User: The target is a DUF1311 domain-containing protein from Azospirillum.

Target sequence: MTTRTRTVRWMAGTALLSVTLCATVGTGQAADGPGLAQRVLAQPAEPRPKDCDANMLSLKICAAAEFRQADKALNTAYQAARKEMPDDKARALLLDAQRAWLKYRDAMCEWEGDGLYRDGSMSGLVILNCLTRVTTEQAKALDNAIKP

Starting binder: DPSSEIRDLFQRLKAALSDGNDEQAQSIMARLLFALVRAVRAASEDDESSDESAASRRAWHRDLQQLISAVDGGDLRSFRAAARRLRQRLESD

Expert: All structures and binding effects here are computed predictions, not measurements.

User: What does R12Q+F34Y+D72P do to the binder?

Expert: Predicted binding is much weaker, and no reliable complex emerges. Originally, binder R12 forms a salt bridge with target D53, F34 rests against target M122, L125, V126 and N129, and D72 hydrogen-bonds to target S121. Losing the bridge or putting proline in helix 3 could each be costly. The starting design remains the incumbent.

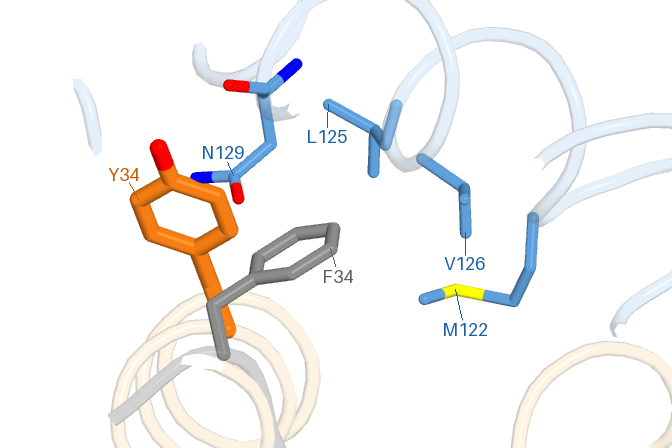
F34Y overlaid on the earlier pose near target M122, L125, V126 and N129, with the old side chain gray, the new orange and target residues blue. The close-ups each come from a single predicted structure, whose polar contacts are dashed; the description keeps to bonds found in a majority of the models.

User: What about R12H+Q24Y+D72H?

Expert: This mutant is predicted to bind far worse, with no dependable placement. Again the partners of target D53 and S121 are replaced, along with binder Q24, which hydrogen-bonds to target D51. Aromatic rings may reproduce these polar links poorly.

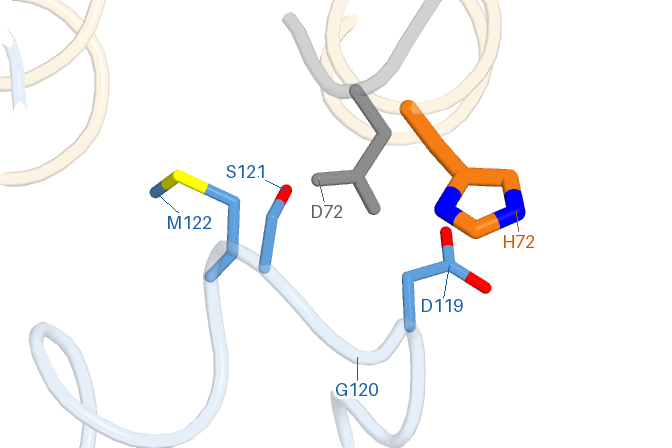
D72H overlaid on the earlier pose near target D119, S121 and M122.

User: And Q24K+I28W+R41N+S69K?

Expert: It is computed to be unfavorable. Binder K24 pairs with target D51 and W28 leans on target D53, while K69 makes no lasting contact. However, the salt bridges from binder R41 to target E112 and from R12 to target D53 disappear, which may outweigh the gains.

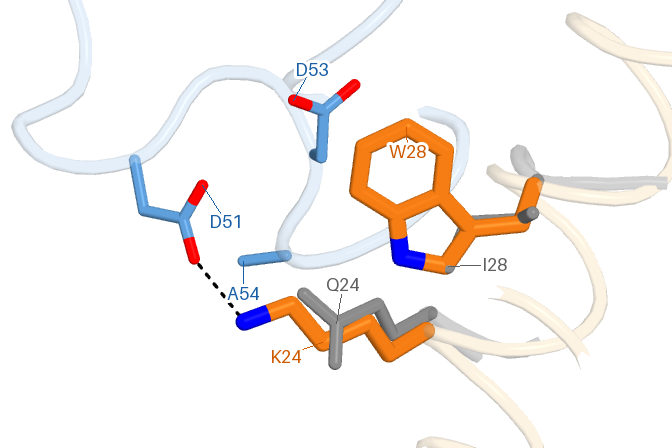
Q24K+I28W near target D51, D53 and A54, with the old binder overlaid on the new pose.

User: How does Q24L+I28V+F34Y fare?

Expert: Predicted binding is about the same, so the incumbent stays. Binder L24 keeps the backbone hydrogen bond to target A54, which needs no particular side chain. The binder shifts: Y34 touches only target V126 and N129, V28 is disengaged, and R41 loses its bridge. New contacts from binder E23 to target N55 and L33 to target M122 may compensate.

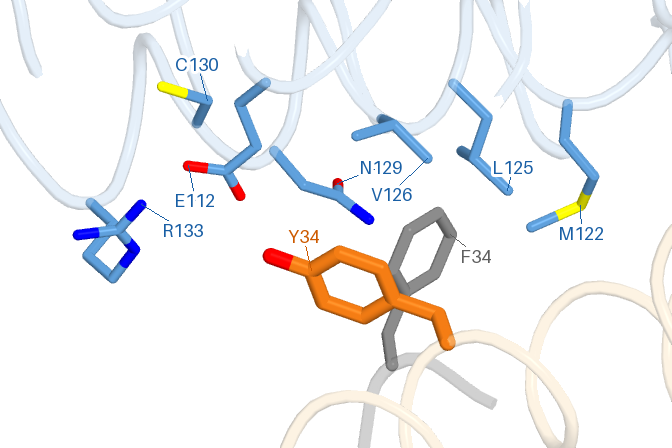
F34Y near target M122, L125, V126 and N129.

User: What does L64R do?

Expert: It is predicted to strengthen binding. In binder helix 3, leucine only grazes target Y117, whereas the longer, positive arginine reaches target E112 to form a salt bridge. That pairing probably explains the gain, although binder E23 also picks up target N55. This mutant becomes the incumbent.

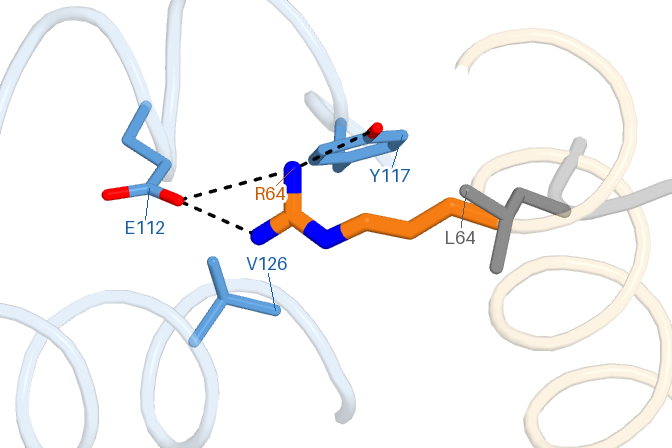
L64R near target E112, Y117 and V126.

User: What happens on adding S27A+F34L+A55E?

Expert: Predicted binding is stronger, and all three carry forward. In binder helix 2, A27 gives up serine's hydrogen bond to the target D53 backbone but nestles against D53, N55 and M56. The smaller L34 keeps target M122 and L125, and E55 has no stable contact. The binder shifts, bringing I28 onto target D53 and L33 onto target Y117, while R64 loses its bridge. Better overall fit may be responsible, but no single mutation can be credited.

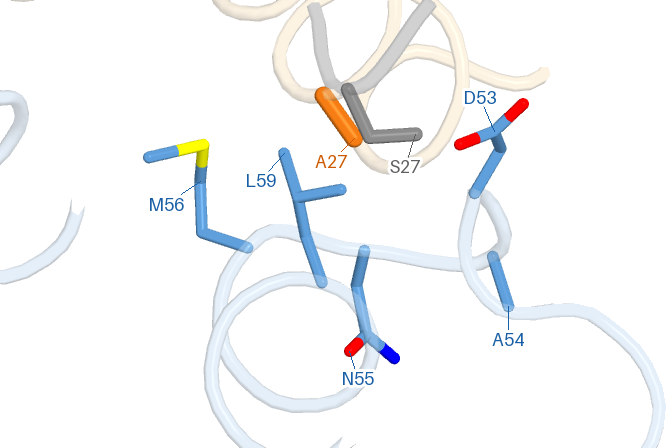
S27A near target D53, N55, M56 and L59.

User: And E23D?

Expert: It is computed to be neutral and is not kept. Either acidic binder side chain lies against target N55, so the shortening appears tolerated.

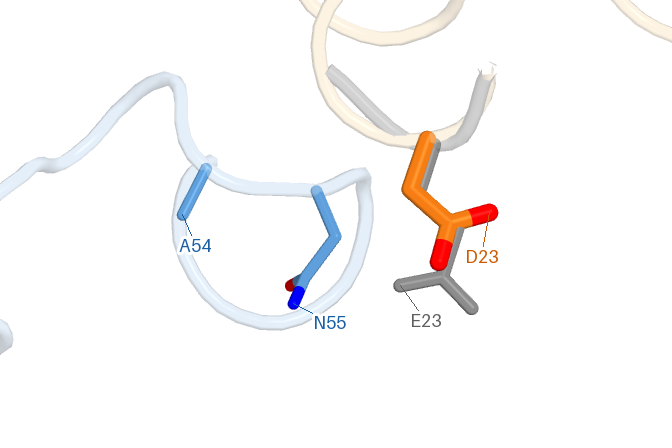
E23D near target A54 and N55.

User: What about R12K+A27L+L33F+D72N?

Expert: This is expected to reduce affinity sharply, and no credible binding mode remains. Leucine may be too large where binder A27 meets target D53, N55 and M56. The other mutations alter partners of target D53, Y117, M122 and S121, so the cause is uncertain.

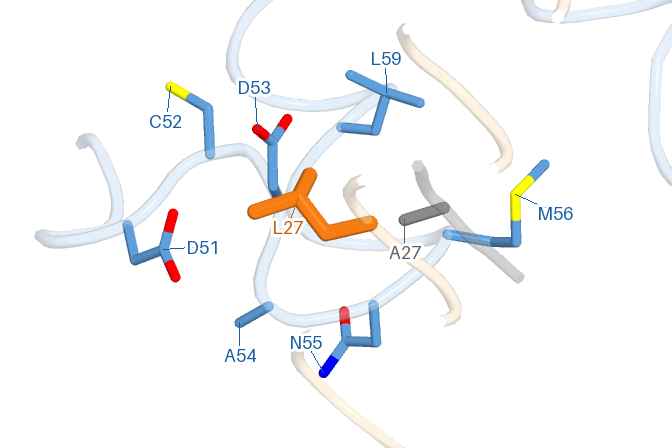
A27L overlaid on the earlier pose near target D53, N55 and M56.

User: How does Q24V+R31L+L33Y+V37I compare?

Expert: It is predicted to bind worse. The binder docks differently: V24 loses the hydrogen bonds to target D51 and A54, and position 31 trades its salt bridge with target D53 for packing against L125, V126 and N129. Binder Y33 retains only target Y117, and I37 has no lasting partner. R31's charge may help hold the incumbent's orientation.

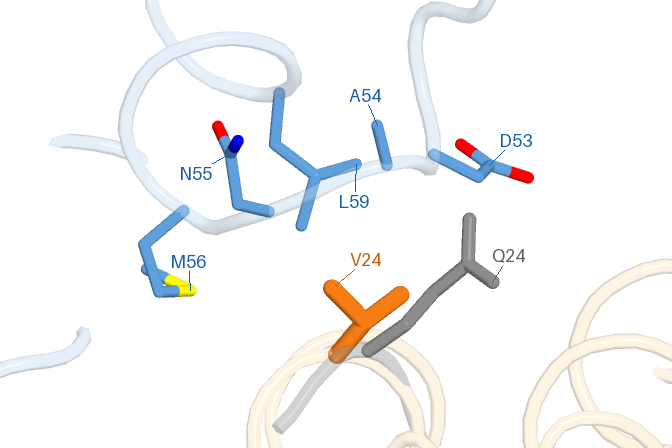
Q24V near target D53, N55 and L59, with the old binder overlaid on the new pose.

User: And Q26D+A30V+L34V+R38E?

Expert: The combination is predicted to weaken binding. In a shifted pose, binder D26 leaves target M56, and V34 touches target N129 instead of M122 and L125. V30 keeps both target methionines, while E38 pairs with target R133 but approaches the like-charged E112. Lost hydrophobic packing is a plausible cause.

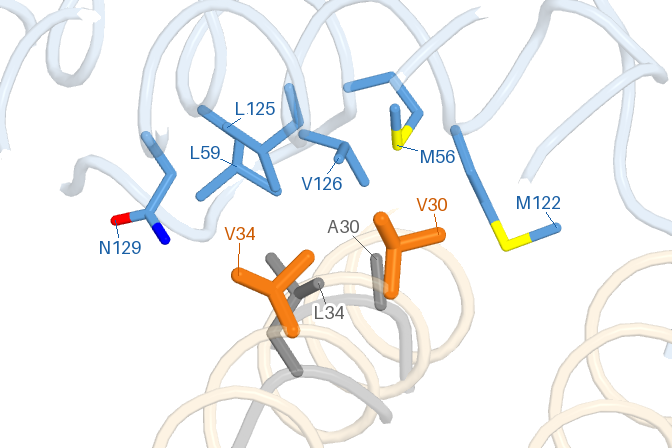
A30V+L34V near target M56, M122, L125 and N129.

User: What does Q26H+A27F+I68F do?

Expert: Predicted binding is far weaker, with no trustworthy pose. A ring at binder position 27 probably crowds the target's D53 to M56 stretch, though disturbing binder Q26 on target M56 or I68 on target Y117 could contribute.

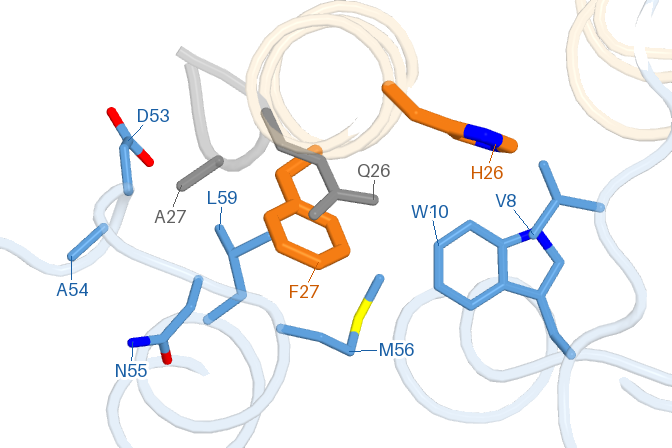
A27F+Q26H near target D53, N55, M56 and L59.

User: What about Q24N+A27T+I28H+R31N?

Expert: It is computed to be strongly unfavorable, and its placement is uncertain. All four binder positions face the target loop around D53. N31 removes a salt-bridging charge, and even threonine's modest branch may be too much at 27.

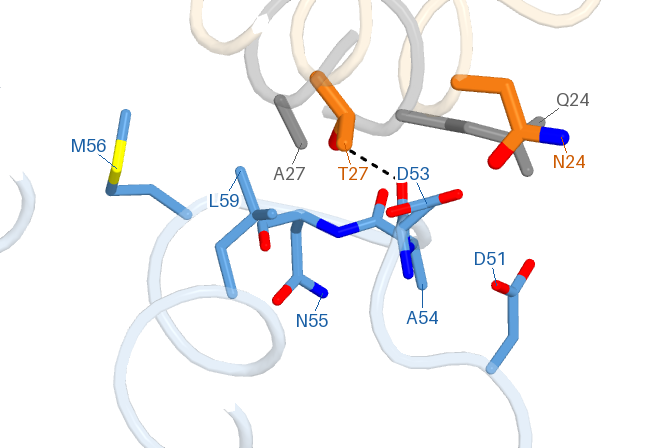
A27T+Q24N near target D51, D53, A54 and N55.

User: And Q24R+L67I+I68V+S69R?

Expert: Predicted affinity is essentially unchanged, so the incumbent holds. Binder R24 forms a salt bridge with target D51, V68 adds target M122, and L34 gains target V126 and N129, while I67 and R69 stay uninvolved. Possibly offsetting this, binder L33 leaves target Y117 and R41 nears the target's positive R133.

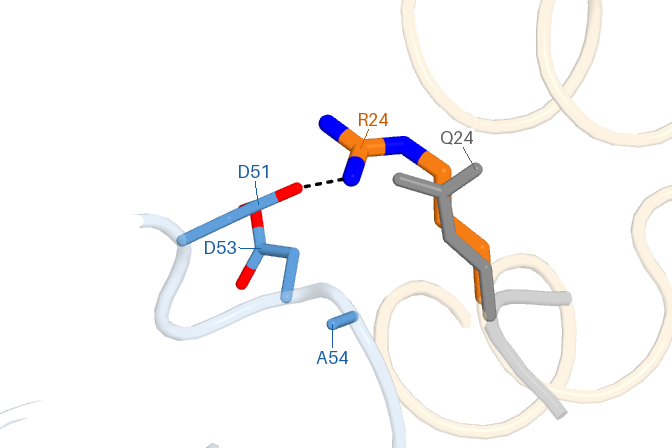
Q24R near target D51, D53 and A54.

User: How does R12K+A27F+L33I fare?

Expert: It is predicted to bind much worse, without a well-defined complex. Bulk at binder position 27 is again suspect, but lysine may also reach target D53 less well than arginine, and I33 may fit target Y117 and M122 differently.

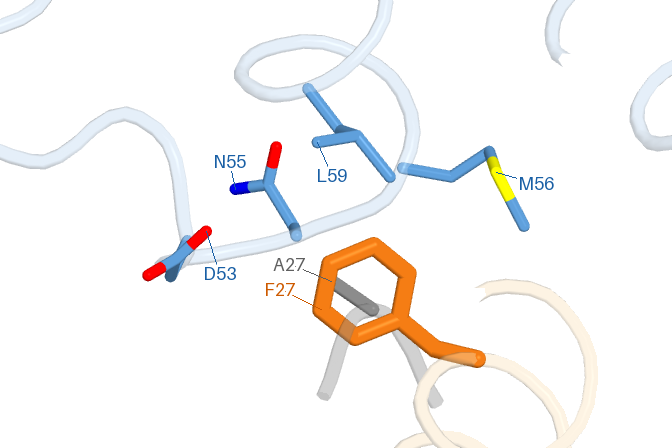
A27F near target D53, N55, M56 and L59.

User: What about Q24R+V37I+D46A+I68T?

Expert: This mutant is expected to enhance affinity and becomes the incumbent. Binder R24 replaces a hydrogen bond to target D51 with a salt bridge and keeps the backbone bond to A54. I37 settles against target Y117, which valine only brushed, T68 touches target Y117 and M122, and A46 has no stable contact. Binder L34 gains target V126 and N129, while L33 leaves Y117. The earlier Q24R mutant shared most of these changes without benefit, so I37's packing is a candidate explanation, though nothing isolates it.

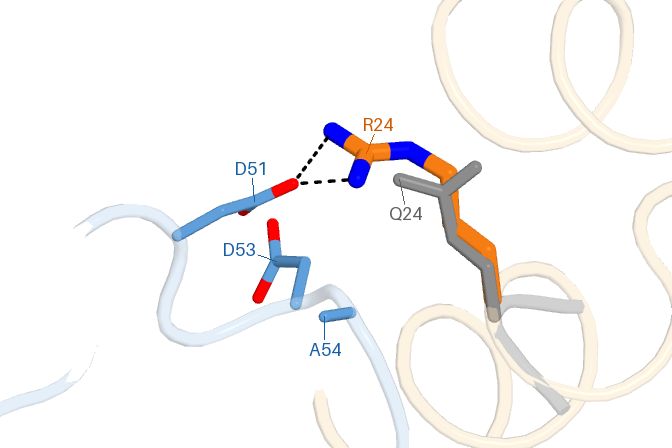
Q24R near target D51, D53 and A54.

User: And E23Y+A27V+I28K+A30I?

Expert: Predicted binding is much weaker, with no convincing docked arrangement. In the incumbent, binder E23, A27 and I28 line the target loop at D53 and N55, and A30 meets target M56 and M122. Enlarging both alanines may push helix 2 away.

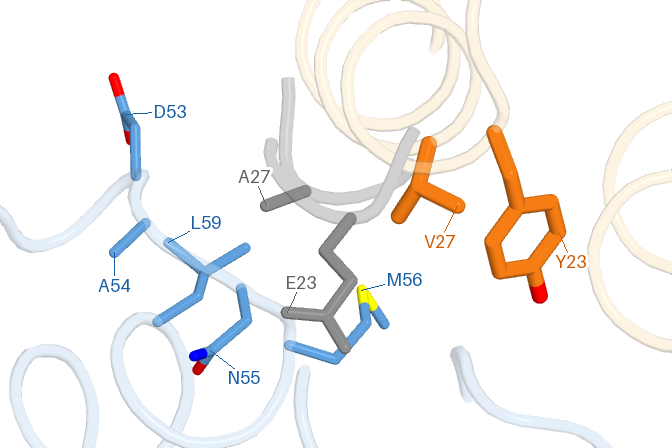
E23Y+A27V overlaid on the earlier pose near target D53, N55 and M56.

User: What does D8E+E23D+D51H do?

Expert: It leaves predicted binding about level and is not adopted. Binder positions 8 and 51 have no steady hold on the target before or after, and D23 preserves the contact with target N55.

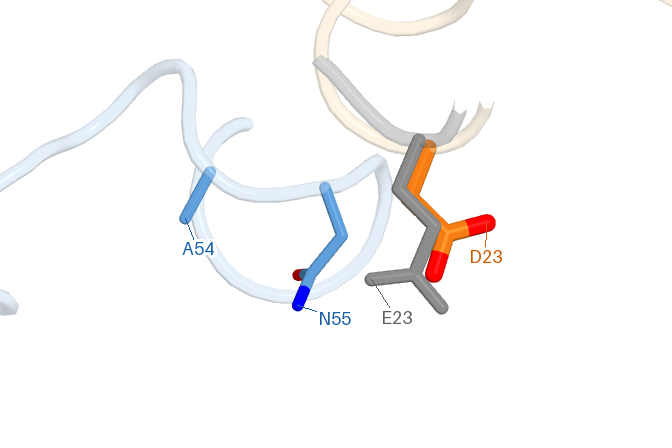
E23D near target A54 and N55, with the old binder overlaid on the new pose.

User: Which design is best overall?

Expert: The incumbent, carrying Q24R+S27A+F34L+V37I+D46A+A55E+L64R+I68T, is predicted to bind far better than the start, with a confidently modeled interface.

Its sequence: DPSSEIRDLFQRLKAALSDGNDERAQAIMARLLLALIRAVRAASEADESSDESAESRRAWHRDRQQLTSAVDGGDLRSFRAAARRLRQRLESD

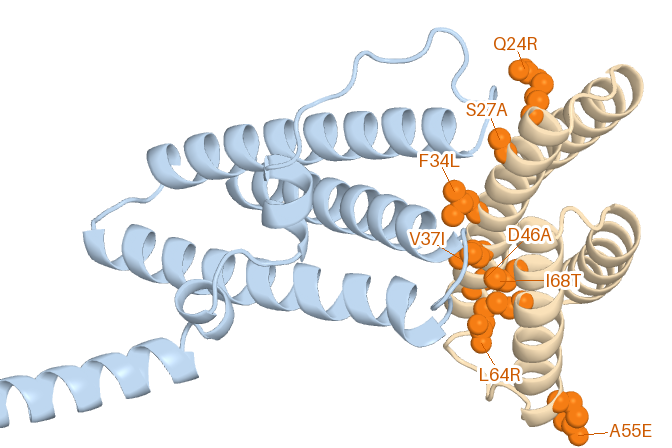
The final complex, with the target pale blue, the binder pale orange and side chains that differ from the start as orange spheres.

User: What does this target want from a binder?

Expert: The predictions favor positive side chains facing its acidic loop: binder R12 and R31 on target D53, and R24 on target D51, although position 24 is more permissive. Beside that loop, they favor alanine at binder position 27. Every mutant with threonine, valine, leucine or phenylalanine there has much weaker predicted binding, though always alongside other mutations.

On the target's hydrophobic surface of M56, Y117, M122, L125 and V126, the favored design uses compact, mostly aliphatic side chains: A30, L33, L34, I37, T68 and V71. Polar links border them, with binder R41 pairing with target E112, D72 hydrogen-bonding to target S121, and R64 now bonding to the target L116 backbone while lying against Y117.

The predictions argue against bulk at binder position 27 and against combinations that replace R12, R31 or D72 or strip the packing at 26 and 34. Gaining a salt bridge does not by itself ensure stronger predicted binding.